# Shaping an antibody against a pentapeptide repeat protein

Our target is a pentapeptide repeat-containing protein from Fischerella: MDADLIFANFTGADITKADLRGATLNETIWINALVNKCEFGEGIGLSNQQRQYLLLGGVIFSSSKLD

We start from this antibody Fv, numbered sequentially along each chain: VH: QVQLQQPGAELVKPGASVKLSCKASGYTFTDYWMNWVKQRPGQGLEWIGNIYPGNGQANYNERFKSKATLTVDTSSSTAYMQLSSLTSDDSAVYYCARNDPDIPSYDYWGQGTLVTVSA VL: EIVMTQAAPSVPVTPGESVSISCRSSKSVVDSEDENYLYWFLQRPGQSPQLLIYRVSNRYSGVPDRFSGSGSGTAFTLRISRVEAEDVGVYYCLQILELPSTFGAGTKLELK

A model of the two together, with the target as the first chain:
């Protein structure tokens, strides 16, 4: 559940509707990534700028954690 | 100063298509999501979709997925929305609105384009 | 889709009085950092909407302090103290926590 995606490069990836809740996302790259309805939960490790870009692109940062 | 320029009106026939423009100035066009919003006369606001000019990624309200197509031309700092297969239900004012990521919210709006679909 | 409900379609007010406009969401608009993505816009007759209040209670640049916002989760209020003639128009709430972004149906402020 708590995947380590530190330094992952999602450039050009289509991960729409993917579930990344609990993942660690430090230093990730999201250039041209399709992320609509992707579940990020807390978005651990994202910068503020990354978080807002992803949110407006449809990423879900629900307050509910994955149990 | 941030400005979003939209033509004032378009008169179109049923069944045709129209391409609405939104020319941005006063900021870095590629760094801000652009939103499109519909308002029928005397009625409320409906979100159509958005587009990120930095990469062309667009997201659509399901209700408009077969009606609207969002594109950008980064060399002219212009966002476009094409509306297809026009009917009288498409007669409305269409706004573009920038989303400032630091707020985040729609901080600047165009003046709107009135589309009138008439035989 | 998150449905935004503004129960009152219009609110009459006498200049100088205070008024409250309500907005409710069908789902919490709170993110995992406990931020509420609830916004208020004013559309004056013949004009584009303009941002008044962002993230529940923050006044946008140039918005007079007689406008204030409150609430959390699913229930929100815009308060306008000492209403002036220039406050006439339709007030919309908006959420942007989830796409599609959705507006309330609007509440028209009318001077009596």
């Amino acid at each position: 559940m708590d995947a380590d995606l530190i330094f992952a490069n999602f450039t050009g990836a289509d991960i729409t509707k993917a579930d990344l809740r609990g993942a660690t996302l430090n230093e990730t790259i999201w250039i041209n990534a399709l992320v609509n309805k992707c579940e990020f939960g807390e978005g651990i490790g994202l910068s503020n700028q990354q978080r807002q870009y992803l949110l407006l692109g449809g990423v879900i940062f629900s307050s509910s954690k994955l149990d | 100063q941030v400005q979003l320029q939209q033509p004032g009106a378009e008169l179109v026939k049923p069944g045709a298509s129209v391409k609405l423009s939104c020319k941005a100035s006063g900021y870095t066009f590629t760094d801000y999501w652009m939103n499109w919003v519909k308002q029928r006369p005397g009625q409320g606001l409906e979100w159509i979709g958005n587009i990120y000019p930095g990469n062309g990624q667009a997201n659509y309200n399901e209700r408009f997925k077969s009606k609207a197509t969002l594109t950008v031309d980064t060399s002219s700092s212009t966002a476009y929305m094409q509306l297809s297969s026009l009917t009288s239900d498409d007669s409305a004012v269409y706004y573009c609105a920038r989303n400032d990521p630091d707020i985040p919210s729609y901080d600047y709006w165009g003046q709107g384009t009135l589309v009138t679909v008439s035989a | 889709e998150i449905v935004m409900t503004q129960a009152a379609p219009s609110v009459p007010v006498t200049p100088g009085e205070s008024v409250s406009i309500s907005c409710r969401s069908s789902k919490s608009v709170v993110d995992s950092e406990d931020e509420n993505y609830l916004y208020w816009f004013l559309q004056r007759p013949g004009q584009s909407p303009q941002l008044l209040i962002y993230r529940v209670s923050n006044r946008y640049s140039g918005v007079p302090d007689r406008f204030s916002g409150s609430g959390s989760g699913t229930a929100f209020t815009l308060r306008i103290s000492r209403v002036e003639a220039e406050d006439v128009g339709v007030y919309y709430c908006l959420q942007i926590l989830e796409l599609p972004s959705t507006f309330g149906a609007g509440t028209k402020l009318e001077l009596k």

Every structure and outcome here comes from computed predictions, with no affinity measured.

## The light chain at R51 and the heavy chain at Y53

Our first trial is L:E33Y, in CDR-L1, and predicted binding is essentially unchanged. (H: and L: mark the antibody's heavy and light chains; target residues have no prefix.) The glutamate lies against R51 and forms a salt bridge with it. Tyrosine keeps the packing but gives up the charge, which suggests that this particular salt bridge is dispensable. The starting sequence remains our working design, the best so far and the one we build on.

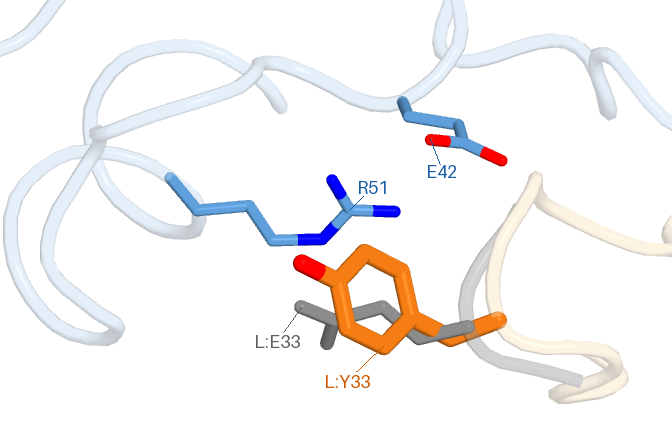
L:E33Y beside target E42 and R51, with the old side chain in gray, the new one in orange and target residues in blue. These views use one predicted model apiece and draw its polar contacts as dashes; the text counts only contacts that most of the models share.

Now take H:Y52L, in CDR-H2, which is predicted to weaken binding. The antibody's tyrosine rests against Y53, and with leucine there the complex cannot be modelled reliably. Leucine is hydrophobic too, but it may be a poor replacement for a broad, flat ring against an aromatic partner. We keep the tyrosine.

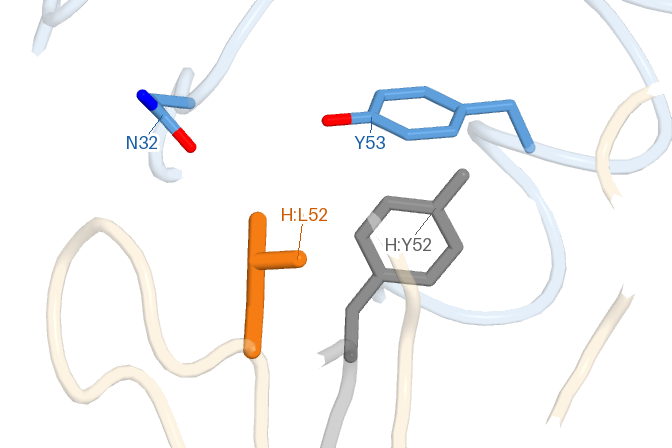
H:Y52L with target N32 and Y53.

The next trial pairs L:D31Y in CDR-L1 with L:L99I in CDR-L3, and together they are predicted to weaken binding. In the working design, L:D31 makes its own salt bridge to R51, while L:L99 sits against G58. The variant has no dependable placement on the target. Removing the charge could be responsible, as could branching the side chain closer to the backbone, and we adopt neither change.

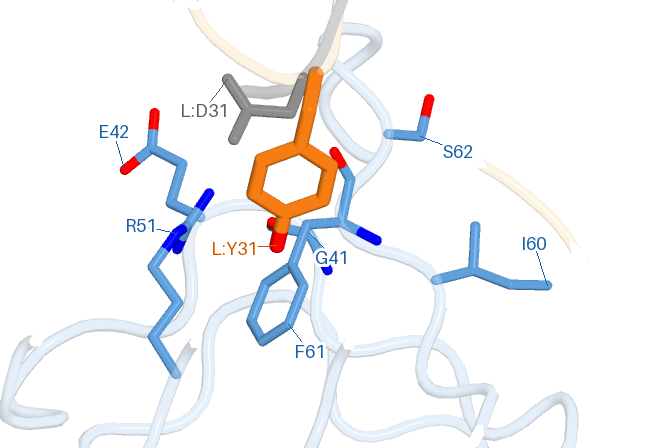
L:D31Y laid onto the earlier design's pose, with target residues including E42, R51 and F61.

## Along the helix from Q52 to G57

What about H:N50D in CDR-H2 with H:P104I in CDR-H3? This combination is expected to weaken binding. H:N50 hydrogen-bonds to the backbone of L56, and H:P104 leans on Q52; where their replacements would sit is uncertain. Aspartate lacks asparagine's hydrogen-bond donor, and isoleucine removes proline's restraint on the loop. Either could matter, and the working design stays as it is.

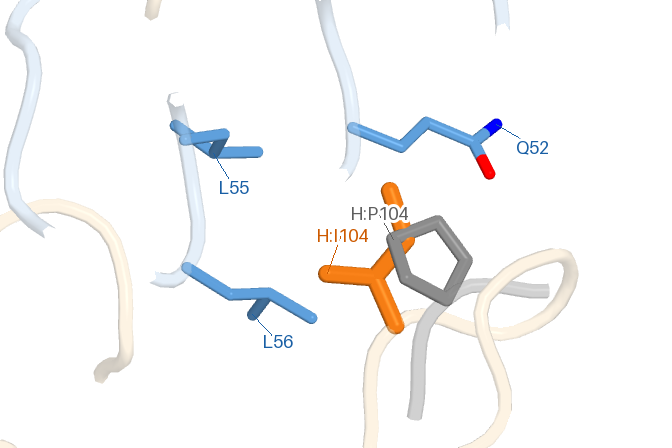
H:P104I with target Q52, L55 and L56.

Staying in CDR-H3, we come to H:P101T, which is predicted to strengthen binding. The proline only grazes Q52 and L56, and the threonine only grazes Q52. Farther away, L:D31 gains packing against F61, while H:N55 loses its packing against N32. The local contacts do not explain the gain, though replacing a proline might let the loop settle differently. We carry H:P101T forward.

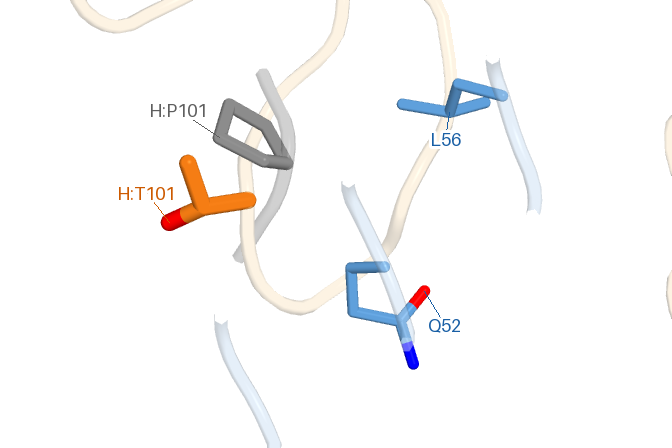
H:P101T with target Q52 and L56.

On that background we try H:W33S, in CDR-H1, together with L:L99K. The pair is predicted to weaken binding greatly. The tryptophan covers Y53, L56 and G57 and hydrogen-bonds to the Y53 backbone, and L:L99 now lies against both G57 and G58. No reliable arrangement emerges for the variant. We have removed a large ring and put a charge on a nonpolar contact at the same time, so we cannot divide the blame. Both substitutions are dropped.

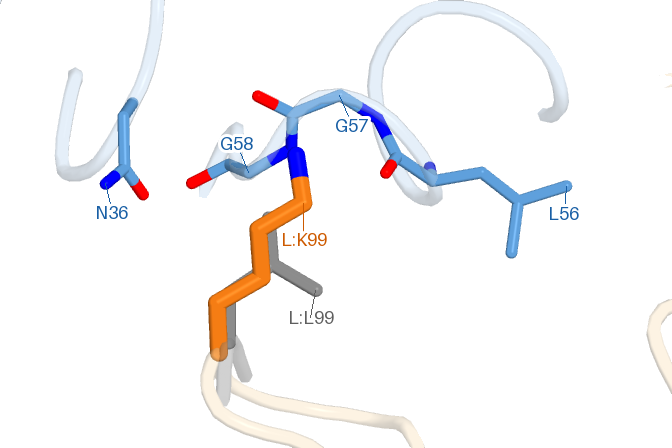
L:L99K laid onto the earlier design's pose, with target N36, L56, G57 and G58.

## Around G57, G58 and the loop beyond

Here is a single substitution, L:L99E, and it is predicted to weaken binding sharply. Leucine's contacts with G57 and G58 give way to a complex of uncertain geometry. Glycines have no side chains, so a residue that packs here lies close to the target's backbone. A plausible reading is that glutamate would have to shed water there without a positive partner to compensate. Leucine stays.

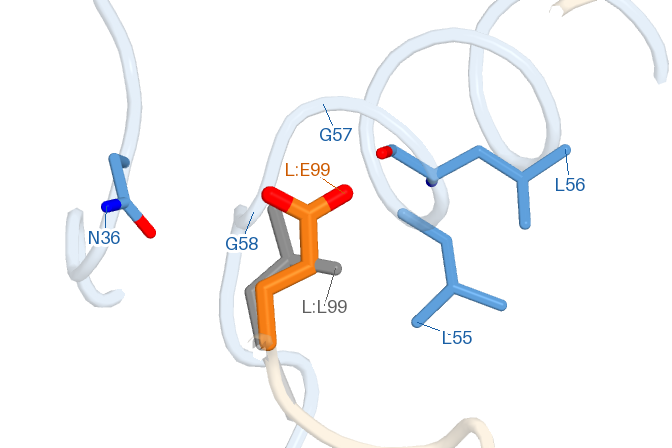
L:L99E laid onto the earlier design's pose, with target N36 and L55 through G58.

With L:V30L, in CDR-L1, computed binding stays about level. Valine just brushes S62 and S63, and leucine just brushes S62. This looks like the rim of the interface, where a slightly longer hydrophobic side chain finds little to cover. We leave the valine in place.

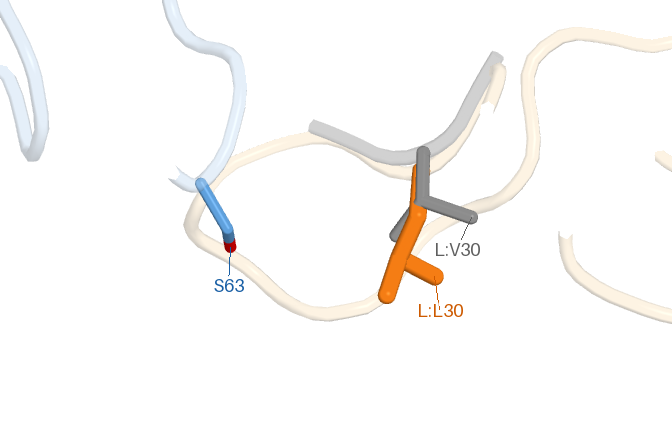
L:V30L with target S63.

Back in CDR-L3, L:L99F is predicted to weaken binding, though less severely than glutamate at that position. Where leucine fits against G57 and G58, phenylalanine cannot be placed with confidence. So being nonpolar is apparently not enough, and a rigid ring may be too bulky for this patch. Again we keep leucine.

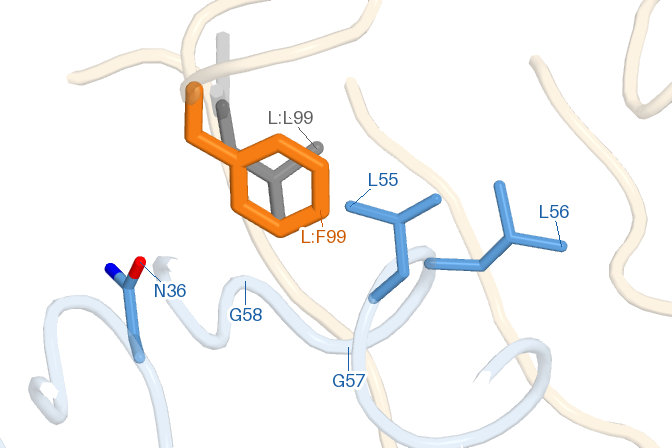
L:L99F with target N36 and L55 through G58.

Moving to CDR-H2, we try H:N59D, and the prediction is a large weakening of binding. The asparagine makes only glancing contact with N36, L56 and G57, and the aspartate variant has no well-defined binding geometry. Such light contacts do not account for so large an effect. Since the side chains are nearly the same size, we might suspect the new negative charge, perhaps near backbone carbonyls at the helix end. H:N59 is retained.

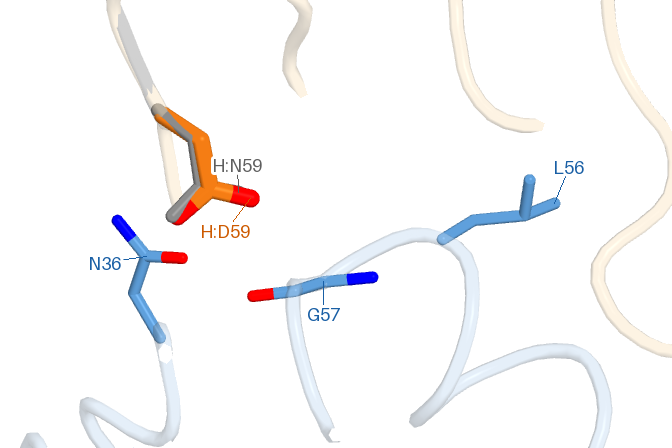
H:N59D laid onto the earlier design's pose, with target N36, L56 and G57.

## The helix face and its flanking loops

We revisit H:Y52L, now with H:T101 present, and it is predicted to weaken binding substantially. Once more, tyrosine's packing against Y53 is exchanged for a complex that cannot be positioned reliably. Seeing the same direction in both backgrounds supports the idea that Y53 prefers an aromatic neighbor here, and the tyrosine remains.

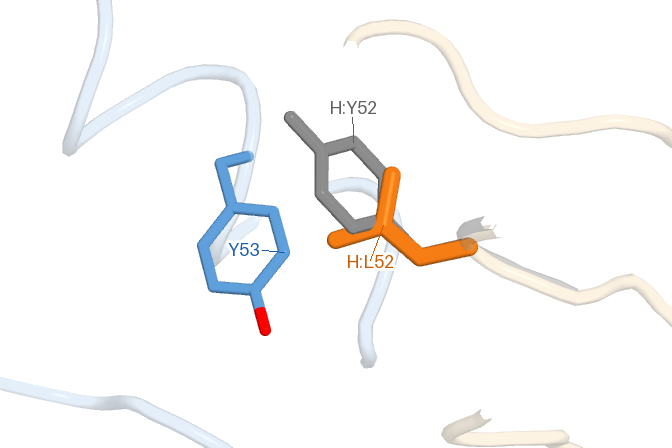
H:Y52L laid onto the earlier design's pose, with target Y53.

Next comes L:V30I, which makes no appreciable difference to predicted binding. Valine skims S62 and S63, whereas isoleucine skims only S63. Valine, leucine and isoleucine thus seem interchangeable, probably because none engages the target closely. The working design keeps valine.

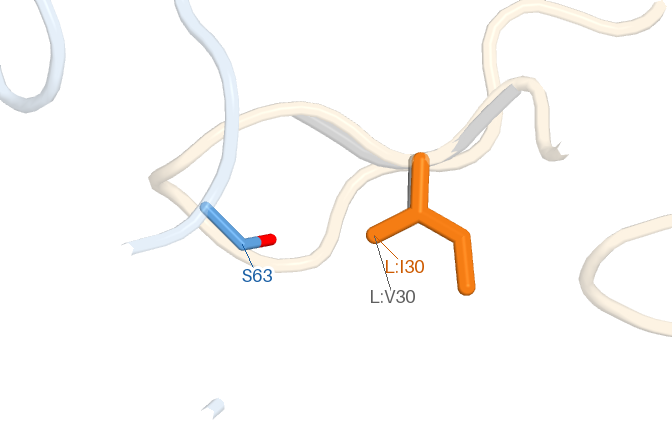
L:V30I with target S63.

Now we combine L:Y37D, in CDR-L1, with L:L99I, and binding is predicted to weaken markedly. Beforehand, L:Y37 rests on L55 and L:L99 on G57 and G58; afterward, we have no trustworthy contacts to inspect. Aspartate would be a poor companion for the hydrophobic L55. But L:L99I has now appeared in two unfavorable pairs and never alone, so it may contribute too. We take neither forward.

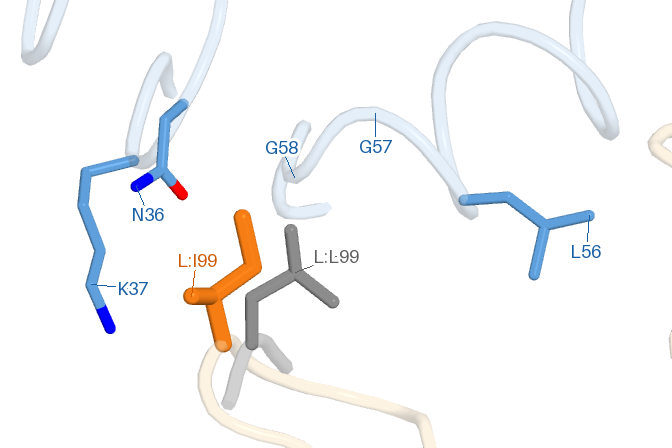
L:L99I laid onto the earlier design's pose, with target N36, K37 and L56 through G58.

Consider two neighboring substitutions in CDR-H2, H:N55D and H:Q57N. Together they are predicted to strengthen binding. In the working design, H:N55 hydrogen-bonds to Y53, and H:Q57 only lightly meets N32, A33 and L34. The new H:D55 keeps the bond to Y53, adds one to the N32 backbone and packs against both residues. H:N57 nestles against N32 and hydrogen-bonds to Y53 and the A33 backbone.

Short polar side chains appear to suit this spot, linking the target's loop and its helix tyrosine in one network. This trial cannot separate their contributions, and both enter the working design.

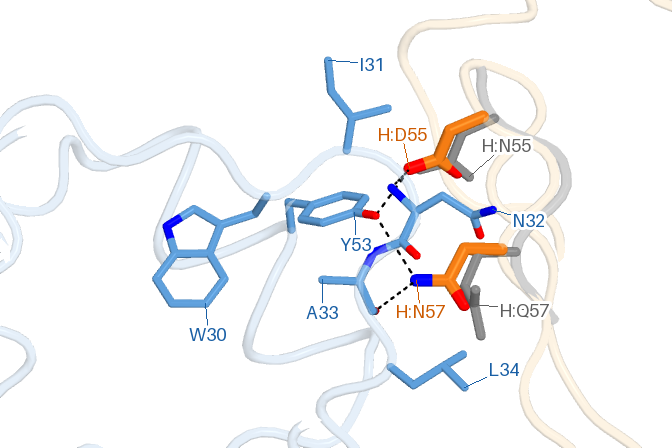
H:N55D and H:Q57N with target W30 through L34 and Y53.

From there we make L:L97Y, in CDR-L3, which is expected to strengthen binding. Leucine scarcely reaches L55 and V59, while tyrosine packs against I60. The longer aromatic side chain seems to find hydrophobic surface that leucine leaves unused. In this comparison L:S32 loses a hydrogen bond to the F61 backbone, but the balance is favorable, and we keep L:L97Y.

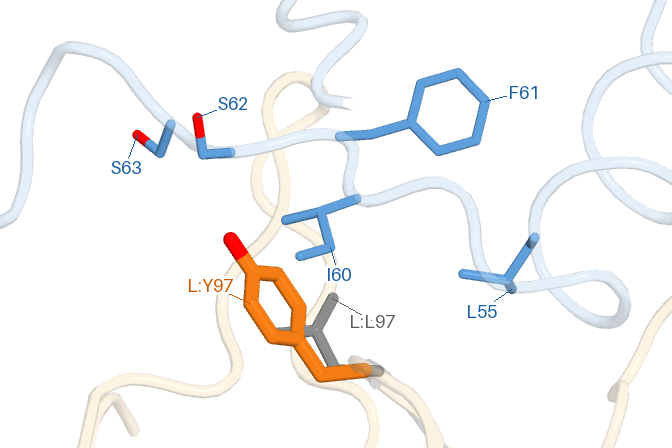
L:L97Y with target L55 and I60 through S63.

## Contacts with Y53, L55 and A33

Turning to CDR-H1, we try H:W33T, which is predicted to weaken binding severely. Tryptophan spans Y53, L56 and G57 and bonds to the Y53 backbone, whereas the threonine variant finds no convincing fit. This time the position changes alone, so we can attribute the loss to it. A small side chain presumably cannot supply that reach or surface. Tryptophan stays.

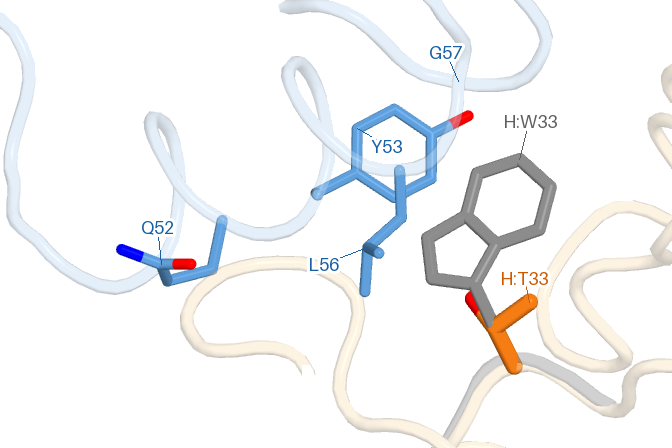
H:W33T laid onto the earlier design's pose, with target Q52, Y53, L56 and G57.

On the light chain, L:Y37L leaves expected binding much the same. Leucine lies against L55 just as tyrosine does, and L:S32 picks up packing against F61. What this position seems to need is nonpolar surface, with the ring and hydroxyl optional. With no clear gain, we retain tyrosine.

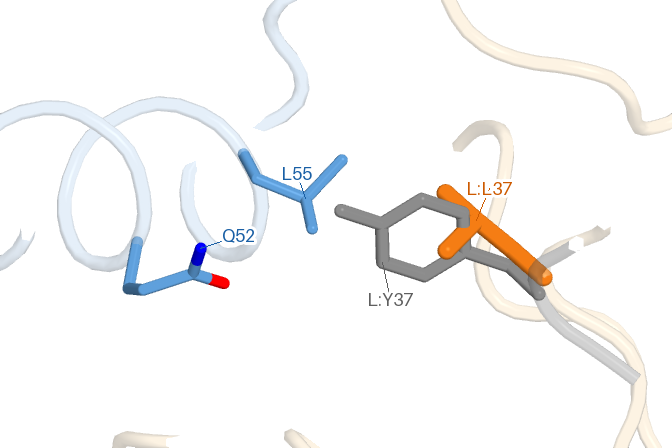
L:Y37L with target Q52 and L55.

H:N57Q restores the original glutamine while keeping H:D55, and it is predicted to weaken binding. Glutamine preserves the hydrogen bond to the A33 backbone, but packs against L34 instead of N32 and loses the bond to Y53. Its neighbor H:D55 also stops packing against Y53. One extra methylene apparently disturbs the network. That gives H:N57 credit of its own, at least alongside H:D55, and we keep it.

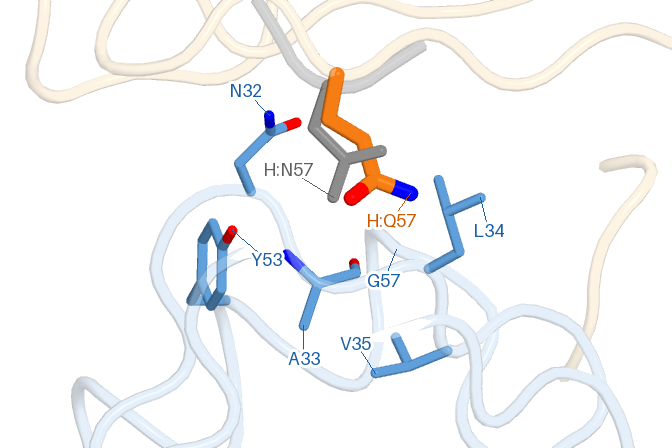
H:N57Q with target N32 through V35, Y53 and G57.

## The interface as a whole

The best design overall carries H:N55D, H:Q57N, H:P101T and L:L97Y: VH: QVQLQQPGAELVKPGASVKLSCKASGYTFTDYWMNWVKQRPGQGLEWIGNIYPGDGNANYNERFKSKATLTVDTSSSTAYMQLSSLTSDDSAVYYCARNDTDIPSYDYWGQGTLVTVSA VL: EIVMTQAAPSVPVTPGESVSISCRSSKSVVDSEDENYLYWFLQRPGQSPQLLIYRVSNRYSGVPDRFSGSGSGTAFTLRISRVEAEDVGVYYCLQIYELPSTFGAGTKLELK

It is predicted to bind far more strongly than the starting antibody, and its interface is modelled with confidence. This model does include the backbone hydrogen bond between L:S32 and F61, so its loss with L:L97Y is uncertain.

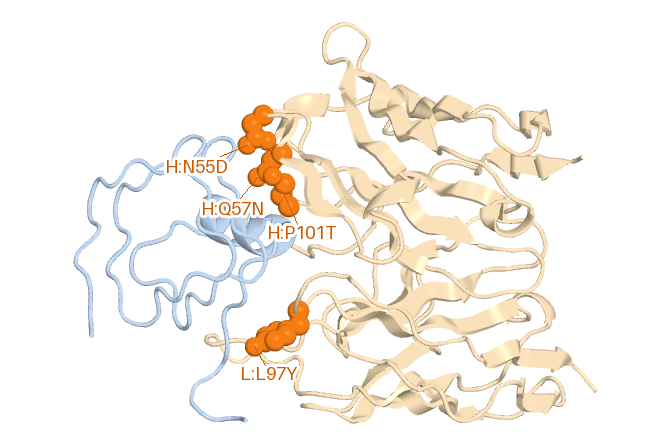
The whole final complex, with the target in pale blue, the binder in pale orange and side chains that differ from the start as orange spheres.

So what does this target want? Around Y53, the predictions favor aromatic side chains at H:W33 and H:Y52, together with the short hydrogen-bonding pair H:D55 and H:N57, which also engages N32 and A33. At L56 through G58, they favor a neutral amide at H:N59 and leucine at L:L99. H:N50 bonds to the backbone here too, though it is never varied alone.

Across the rest of the light chain, the models favor L:Y97 against I60 and either tyrosine or leucine at L:37 against L55. R51 is met by L:D31, L:S32 and L:E33, although the glutamate's charge appears optional. In CDR-H3, threonine is preferred to proline at H:101, for reasons that remain unclear.

The predictions argue against shrinking H:W33 or H:Y52, lengthening H:N57, putting a bulky ring at L:99, and bringing negative charge toward the target's glycines from H:59 or L:99.